Side-chain requirements for a nanobody against a Rhodanobacteraceae carrier domain

A surface that mixes hydrophobic side chains with carboxylates poses a chemical dilemma: covering the former is favorable, while stripping water from the latter is costly. The site considered here, on a carrier domain-containing protein from Rhodanobacteraceae, presents this mixture across a helix and its neighboring loops. All structures and outcomes are computed rather than measured, so each statement about binding is a prediction drawn from a modeled interface.

Target sequence: MTEPQSIDAIRDQVFAIIAKQAKIDVATIRNDSTLKDLGVASLDAIEVIFDIEEHFDIHFPDQGTNFDTDTVQHLIDAVVAAQAAGGEGGAQ

Starting nanobody: QLQLVESGGGLVQAGGSMRLSCAASGSVGGYLMGWHRQAPGKQRELVAAILLSLPGADDSVKGRFTISRDNTKNTVYLQMNSLKVEDTAVYYCARGDRSGRGFAYWGQGTQVTVSS

Backbone model:
């Protein structure tokens, strides 16, 4: 059974995933933090993306998404967008 | 079935640069793409990977090697700068299949030899 998640709930879950991967206190994470500044860079950042996809049962699109800025807000927005796309179509 | 063909390898002096290319017979966007290398007598190791727009490199080559891709050409690149003798290896392109975090498809490799 799935219920809609608030933006705050999605943010908190994304924060938890990042904190776990980076082995840092979740309280140090901000929406404008970058993964690099949090010590999650290079291959570790790819693991965060996989963890997010698995946690939310989503797949990020291969175009229109740019993680070059690496902000946590960008990741949260991408999760929301991917959930909306999956919820509308169900299949691609 | 998907084919991956590496090119651009060869002999280069230490301190030099080289760009490897991996031409895919199918899509590279939306998949985990990676470069691995295997030196004689060593285990194959992941060197760099890219997922979506997010590139990454192993700590041993971070700052020297950069992975990128061109989805319109179904091609993945590895730019190698400040090459060292220990970078000598066969370099393999690989692609995942979105069923997990691993790589499912492999190229035959291209030799990179760094001379002092």
């Amino acid at each position: 059974m799935t219920e809609p998640q608030s933006i705050d709930a999605i943010r908190d879950q994304v924060f938890a995933i990042i904190a776990k991967q980076a082995k840092i206190d979740v309280a140090t994470i901000r929406n404008d933090s970058t993964l690099k500044d949090l010590g999650v860079a290079s291959l570790d950042a790819i693991e965060v993306i996989f963890d997010i996809e698995e946690h939310f049962d989503i797949h990020f699109p291969d175009q229109g998404t740019n993680f070059d800025t690496d902000t946590v807000q960008h990741l949260i927005d991408a999760v929301v967008a991917a959930q909306a796309a999956g919820g509308e179509g169900g299949a691609q | 079935q998907l084919q991956l063909v590496e090119s651009g390898g060869g002999l280069v002096q230490a301190g030099g640069s080289m760009r490897l290319s991996c031409a895919a017979s199918g899509s590279v966007g939306g998949y985990l793409m990676g470069w691995h290398r295997q030196a004689p007598g060593k285990q194959r190791e992941l060197v760099a990977a890219i997922l979506l727009s997010l590139p990454g490199a192993d700590d041993s080559v971070k700052g020297r090697f950069t992975i990128s891709r061109d989805n319109t050409k179904n091609t993945v690149y590895l730019q190698m700068n400040s090459l060292k003798v220990e970078d000598t290896a066969v370099y393999y392109c690989a692609r995942g299949d979105r069923s997990g975090r691993g790589f499912a498809y492999w190229g035959q490799g291209t030799q990179v030899t760094v001379s002092s």

Residues are numbered sequentially along each chain, without an antibody numbering scheme. Each round is compared with the parent sequence, the best design up to that point.

Round 1. The predicted consequence of p.Arg101Ser, in the binder's CDR3, is weakened binding. Arg101 forms salt bridges with target Glu47, Asp51 and Glu54 and lies against target Phe50. Serine only grazes that ring, and binder Leu32 also loses contact with it. A short, neutral side chain apparently lacks the reach and charge that this acidic helix calls for, and arginine is retained.

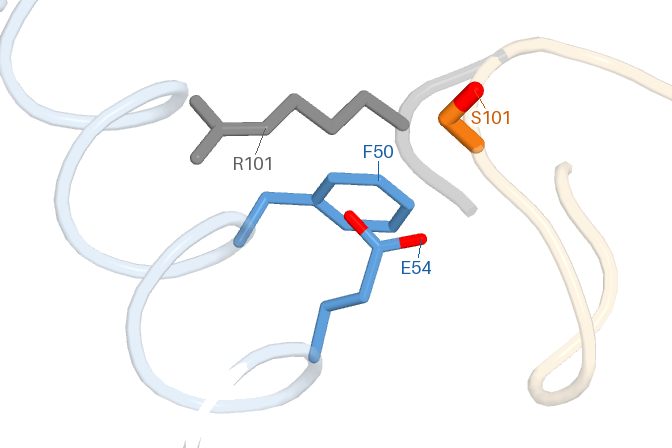
The p.Arg101Ser replacement near target Phe50 and Glu54, with the old binder superposed on the new pose, the old side chain gray, the new one orange and target residues blue. Each close-up shows one of several predicted models, with close polar atoms joined by dashes; the description keeps to bonds found in a majority of the models.

Round 2. The CDR2 replacement p.Leu51Phe improves predicted affinity for the target. Leucine rests against target Ile46, Ile49 and Phe50; phenylalanine keeps these partners and extends to Glu53, although binder Ser53 loses contact with target Asn66. The larger, flat ring plausibly covers the hydrophobic face of the helix more fully. Phe51 enters the parent sequence.

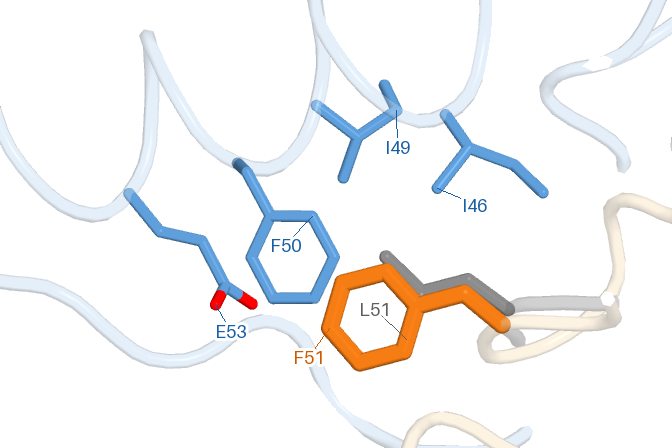
The p.Leu51Phe replacement beside target Ile46, Ile49, Phe50 and Glu53.

Round 3. If p.Gly29Ser in CDR1 and p.Leu54Thr in CDR2 are tested together, they are expected to come out ahead of the parent sequence. Ser29 hydrogen-bonds to target Asp62, which glycine scarcely reaches. Leu54 contacts target Ala45, Ile46, Phe67 and Asp68, whereas threonine contacts Ile49 and Asp68 and hydrogen-bonds to the Phe67 backbone. Binder Ser53 also gains a hydrogen bond to target Asp62 and contact with Gly64. Small hydroxyl groups seem to suit this loop, though neither replacement is isolated. Both are carried forward.

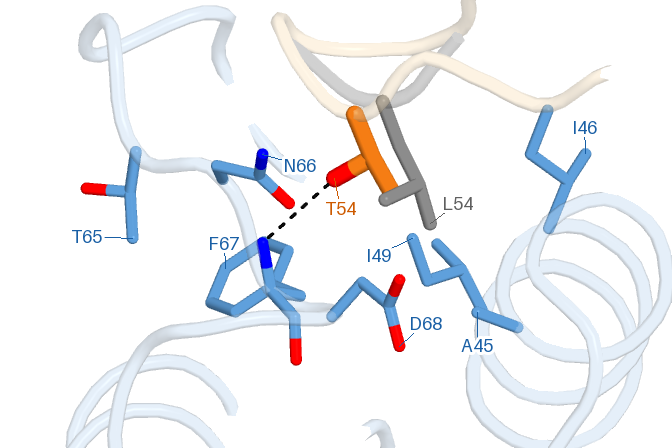
The p.Leu54Thr replacement among target Ala45, Ile46, Ile49, Phe67 and Asp68.

Round 4. Carrying p.Ser29Lys and p.Leu32Met in CDR1 and p.Thr54Lys in CDR2, the binder is predicted to bind far less readily. Lys29 touches target Asp62 without the hydrogen bond, Met32 adds target Ile46, and Lys54 exchanges the bond to the target Phe67 backbone for a salt bridge with Asp68. Binder Ser53 loses target Gly64, and binder Arg101 its bridge to target Glu47. Added positive charge seems not to compensate for these specific interactions, and the parent sequence stands.

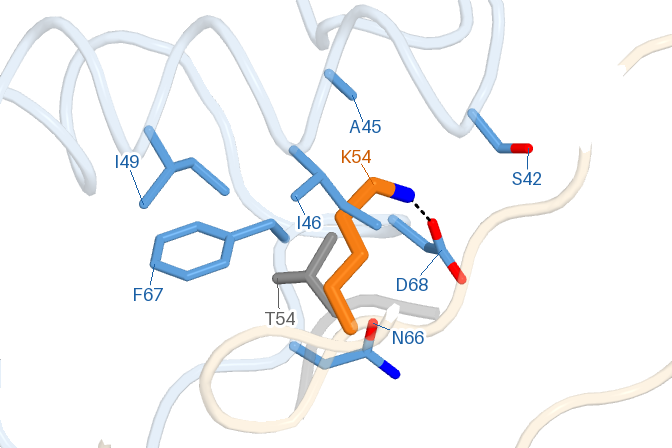
The p.Thr54Lys replacement near target Ala45, Ile46, Phe67 and Asp68.

Round 5. If we introduce p.Ala57Glu in CDR2 and p.Gly100Ser in CDR3, we expect roughly steady binding. Binder residue 57 hydrogen-bonds to target Ser42 through its backbone, which glutamate supplies as well as alanine. Binder Gly100 only brushes target Phe50, and serine finds no lasting partner. Little changes at the interface, and neither replacement is kept.

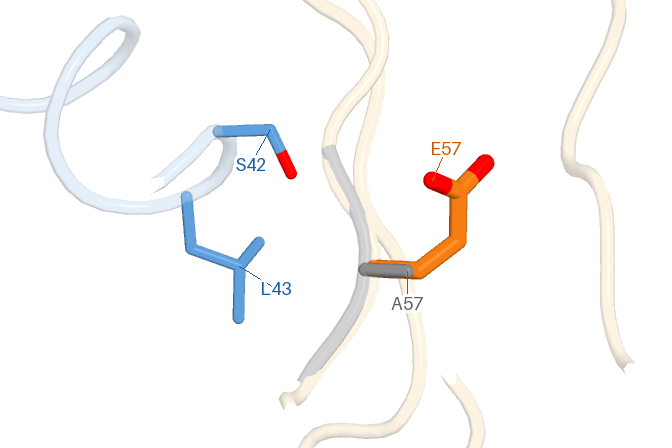
The p.Ala57Glu replacement beside target Ser42 and Leu43.

Round 6. The modeled complex suggests that p.Phe51Trp in CDR2 with p.Arg98Ser in CDR3 loosens binding. Tryptophan preserves the contacts of phenylalanine and adds a hydrogen bond to target Glu53. Serine, however, forfeits the salt bridge that Arg98 makes with that glutamate, along with its hydrogen bond and packing against target His59. This loss may outweigh the gain, although a cost from the bulkier indole cannot be excluded. The parent sequence is unchanged.

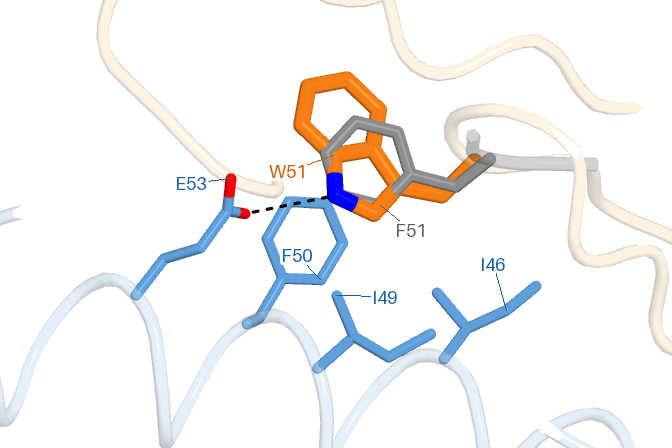
The p.Phe51Trp replacement with target Ile46, Ile49, Phe50 and Glu53.

Round 7. The computed consequence of p.Pro55Leu, in CDR2, is greatly weakened binding. Both side chains make only glancing contact with target Ser42 and Ile46, so direct packing explains little. Nearby, however, binder Ser53 loses its hydrogen bond to target Asp62 and its contact with Gly64. Proline restricts backbone rotation and probably holds CDR2 in a shape that positions its neighbors. It is retained.

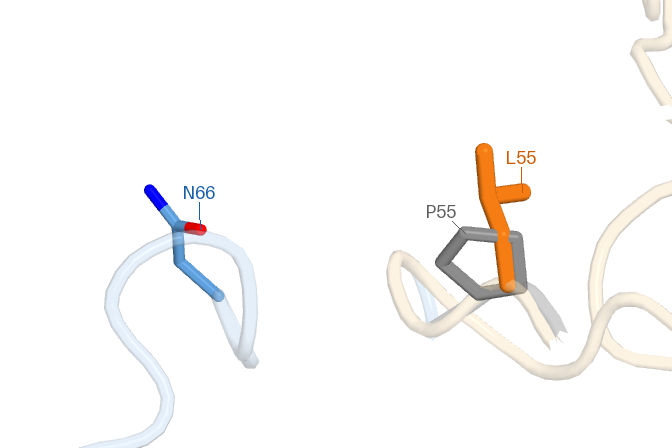
The p.Pro55Leu replacement near target Asn66.

Round 8. The CDR2 pair p.Phe51Met and p.Pro55Ser sharply weakens predicted affinity. Flexible methionine keeps only target Phe50 from the patch that phenylalanine covers, and Ser55 remains peripheral. Binder Ser53 again loses target Asp62 and Gly64, while binder Ala57 loses its bond to target Ser42. Reduced packing and a slacker loop may both contribute, and the pair is discarded.

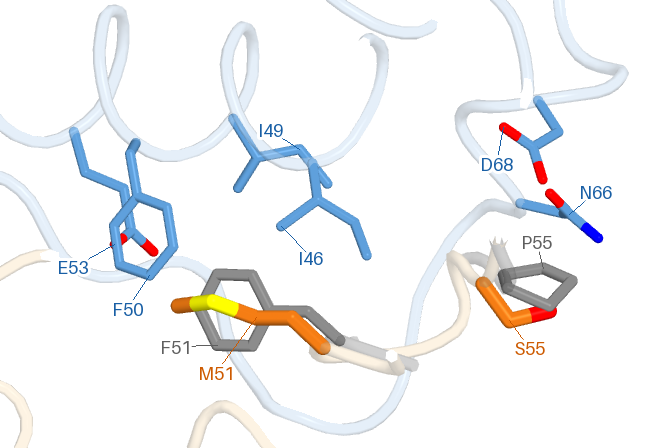
The p.Phe51Met and p.Pro55Ser replacements with target Ile46, Ile49, Phe50, Glu53, Asn66 and Asp68.

Round 9. If p.Thr54Leu and p.Ala57Asn in CDR2 are tested with p.Arg101Met in CDR3, the prediction places them far behind the parent sequence. Met101 lies against target Ile46, Glu47 and Phe50 but cannot form salt bridges. Leu54 gives up the hydrogen bond to target Phe67, while Asn57 preserves the one to target Ser42. Binder Ser53 shifts from target Asp62 and Gly64 to the Thr65 backbone, and binder Leu52 gains target Phe67. Hydrophobic contact appears a poor substitute for the lost polar interactions, and none of the changes is kept.

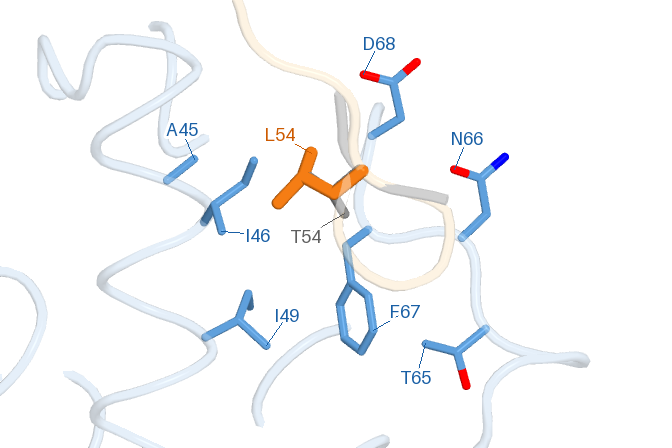
The p.Thr54Leu replacement among target Ala45, Ile46, Ile49, Phe67 and Asp68.

Round 10. With p.Gly100Ser alone in CDR3, the binder is predicted to bind about as before. Only a marginal contact with target Phe50 disappears. In agreement with round 5, this position seems to contribute little and to tolerate a small side chain. The parent sequence keeps glycine.

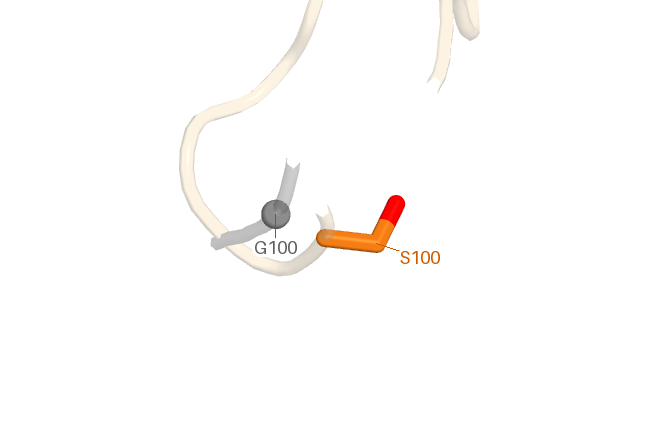
The p.Gly100Ser replacement, with no target residue near enough to be drawn.

Round 11. If we introduce p.Ala57Glu alone in CDR2, modeled binding holds essentially steady. The backbone hydrogen bond to target Ser42 persists, and the new carboxylate acquires no partner, which may explain why an acidic target tolerates it. The replacement is not adopted in this round.

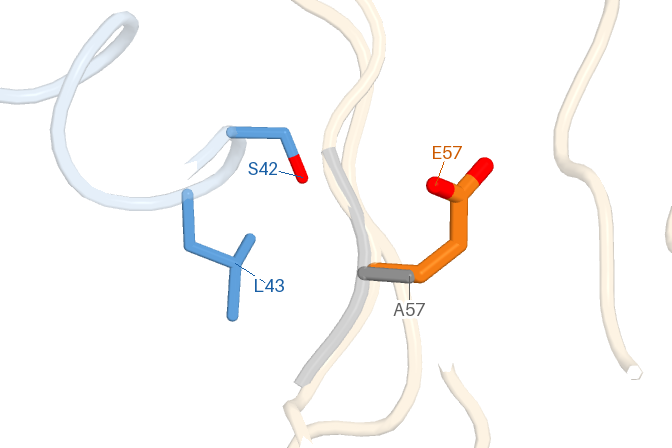
The p.Ala57Glu replacement near target Ser42 and Leu43.

Round 12. The modeled complex suggests that p.Ser53Tyr and p.Thr54Tyr in CDR2, with p.Arg98Glu in CDR3, loosen binding severely. Tyr53 lies along target Asp62, Gln63 and Gly64, and Tyr54 against target Ala45, Ile49 and Phe67, but the hydrogen bonds of the smaller residues are gone. Glu98 disengages from target Glu53 and His59, perhaps repelled by the former. The effects of bulk and charge reversal cannot be separated, and the parent sequence stands.

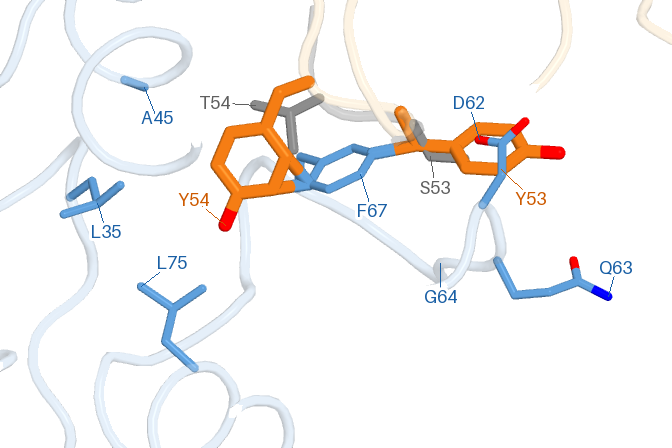
The p.Ser53Tyr and p.Thr54Tyr replacements with target Ala45, Asp62, Gln63, Gly64 and Phe67.

Round 13. The predicted consequence of p.Pro55Ala and p.Gly56Ala in CDR2, with p.Arg101Trp in CDR3, is much weaker binding. Trp101 covers target Ile46, Glu47 and Phe50 without arginine's salt bridges. Ala55 has no stable contact, while Ala56 settles against target Ser42 and Leu43, and binder Thr54 gains target Ile46. The hydrogen bonds from binder Ser53 to target Asp62 and from binder Ala57 to target Ser42 are lost. New packing again seems insufficient to offset polar losses, and the variant is set aside.

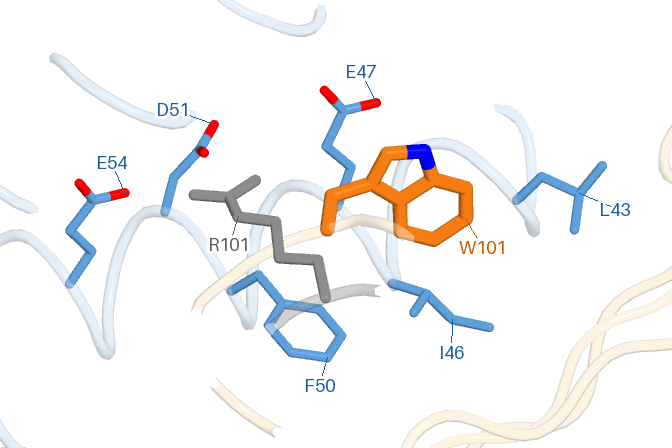
The p.Arg101Trp replacement beside target Ile46, Glu47, Phe50, Asp51 and Glu54.

Round 14. Combining p.Ser29Val in CDR1 with p.Ile50Pro and p.Phe51Tyr in CDR2 greatly weakens predicted affinity. The variant cannot be placed reliably on the target, so its contacts offer no explanation. Valine lacks the hydroxyl with which Ser29 can engage target Asp62, and proline may distort the start of CDR2, but both ideas are conjecture. The parent sequence is retained.

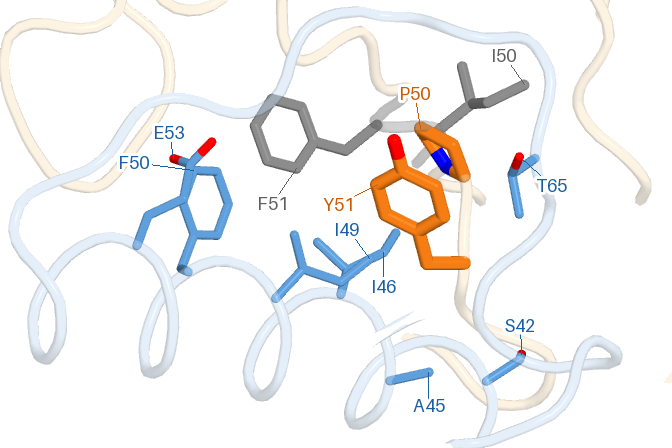
The p.Ile50Pro and p.Phe51Tyr replacements, superposed on the earlier design's pose, near target Ile46, Ile49, Phe50 and Glu53.

Round 15. If p.Ala57Glu in CDR2 is tested with p.Ser99His and p.Gly102Leu in CDR3, the variant is expected to come out ahead of the parent sequence. Unlike Ser99, which has no stable partner, His99 hydrogen-bonds to target Glu53 and rests against it and His59. Glu57 keeps the backbone bond, and Leu102, like glycine, makes no lasting contact. Binder Phe51 loses target Ile46, and binder Arg98 loses its bridge to target Glu53 and its packing against His59. Histidine is the likeliest contributor, since Glu57 alone is neutral, but an indirect effect of Leu102 remains possible. All three enter the parent sequence.

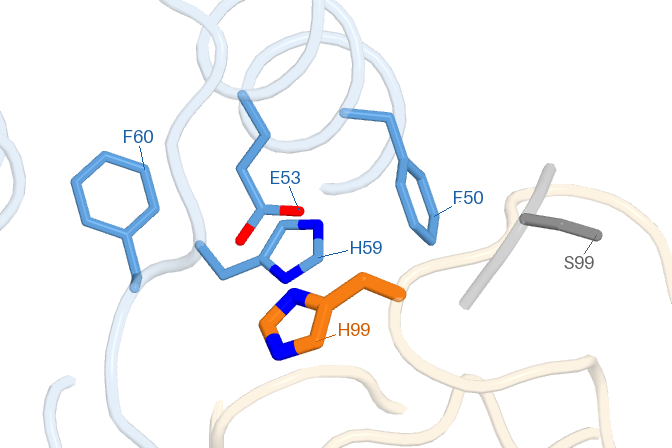
The p.Ser99His replacement near target Phe50, Glu53, His59 and Phe60, with the old binder superposed on the new pose.

Round 16. Bearing p.Phe51Arg and p.Gly56Met in CDR2, the binder is predicted to bind far less readily. No trustworthy arrangement of the complex emerges, so any explanation is tentative. Arginine would bring a charge to target Ile49 and Phe50, and methionine might crowd the place where glycine skims target Ser42, Leu43 and Ile46. Neither is kept.

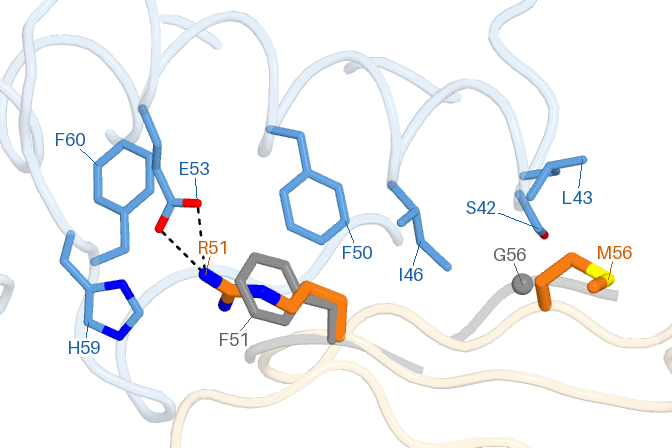
The p.Phe51Arg and p.Gly56Met replacements with target Ser42, Leu43, Ile46, Phe50 and Glu53.

Round 17. If we introduce p.Glu57Asp in CDR2, we expect binding to stay about level. Aspartate keeps the backbone hydrogen bond to target Ser42 and adds another to the same residue. The new bond may merely replace one with water, consistent with the indifference of this position to alanine or glutamate. The parent sequence keeps Glu57.

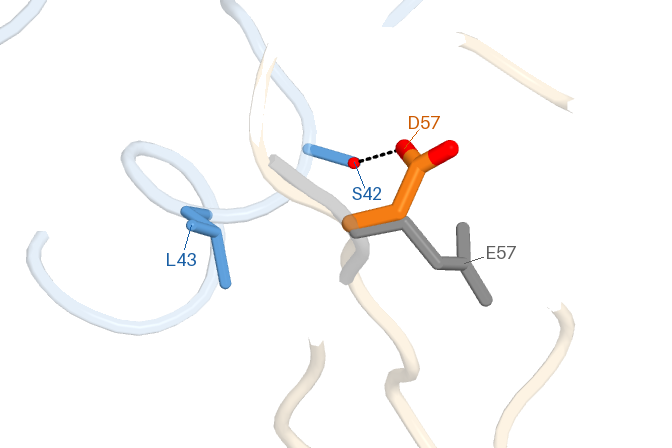
The p.Glu57Asp replacement beside target Ser42 and Leu43.

The best design overall is that of round 15, which carries p.Gly29Ser, p.Leu51Phe, p.Leu54Thr, p.Ala57Glu, p.Ser99His and p.Gly102Leu. Its interface is modeled with confidence, and its predicted binding is far better than that of the starting nanobody.

Final sequence: QLQLVESGGGLVQAGGSMRLSCAASGSVSGYLMGWHRQAPGKQRELVAAIFLSTPGEDDSVKGRFTISRDNTKNTVYLQMNSLKVEDTAVYYCARGDRHGRLFAYWGQGTQVTVSS

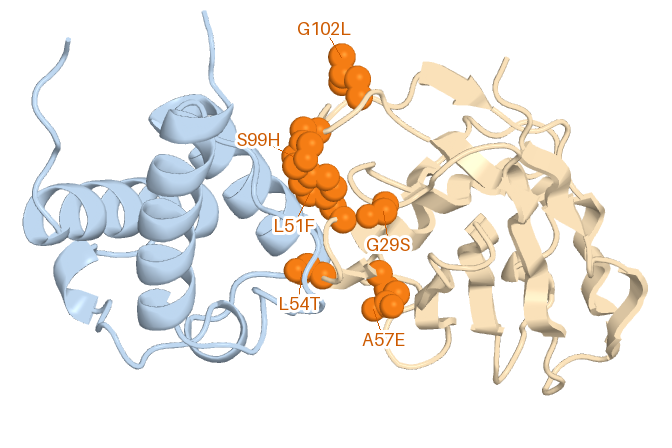
The whole final complex, with the target pale blue, the binder pale orange and side chains that differ from the start as orange spheres.

Along the target helix, the predictions favor a binder that matches each patch with its own chemistry. Binder Phe51 provides a nonpolar ring for target Ile49 and Phe50, alongside binder Leu32 on target Phe50 and binder Leu46 on target Leu43. Binder Arg101 provides a long, cationic side chain for target Glu47, Asp51 and Glu54, and binder His99 probably helps at target Glu53 and His59.

Along the target loop, they favor small hydroxyl residues at binder positions 29, 53 and 54, which hydrogen-bond to target Asp62 and the Phe67 backbone, with binder Pro55 apparently maintaining the shape of CDR2. Binder Leu52 rests on target Phe60, and framework Arg69 and Asn71 also engage target Asp62. Binder positions 57 and 100 tolerate modest variation. The predictions argue most directly against removing Arg101 or Pro55 and, on the less certain evidence of combined replacements, against a charged or flexible residue at binder position 51 and bulky ones at 29, 53 and 54.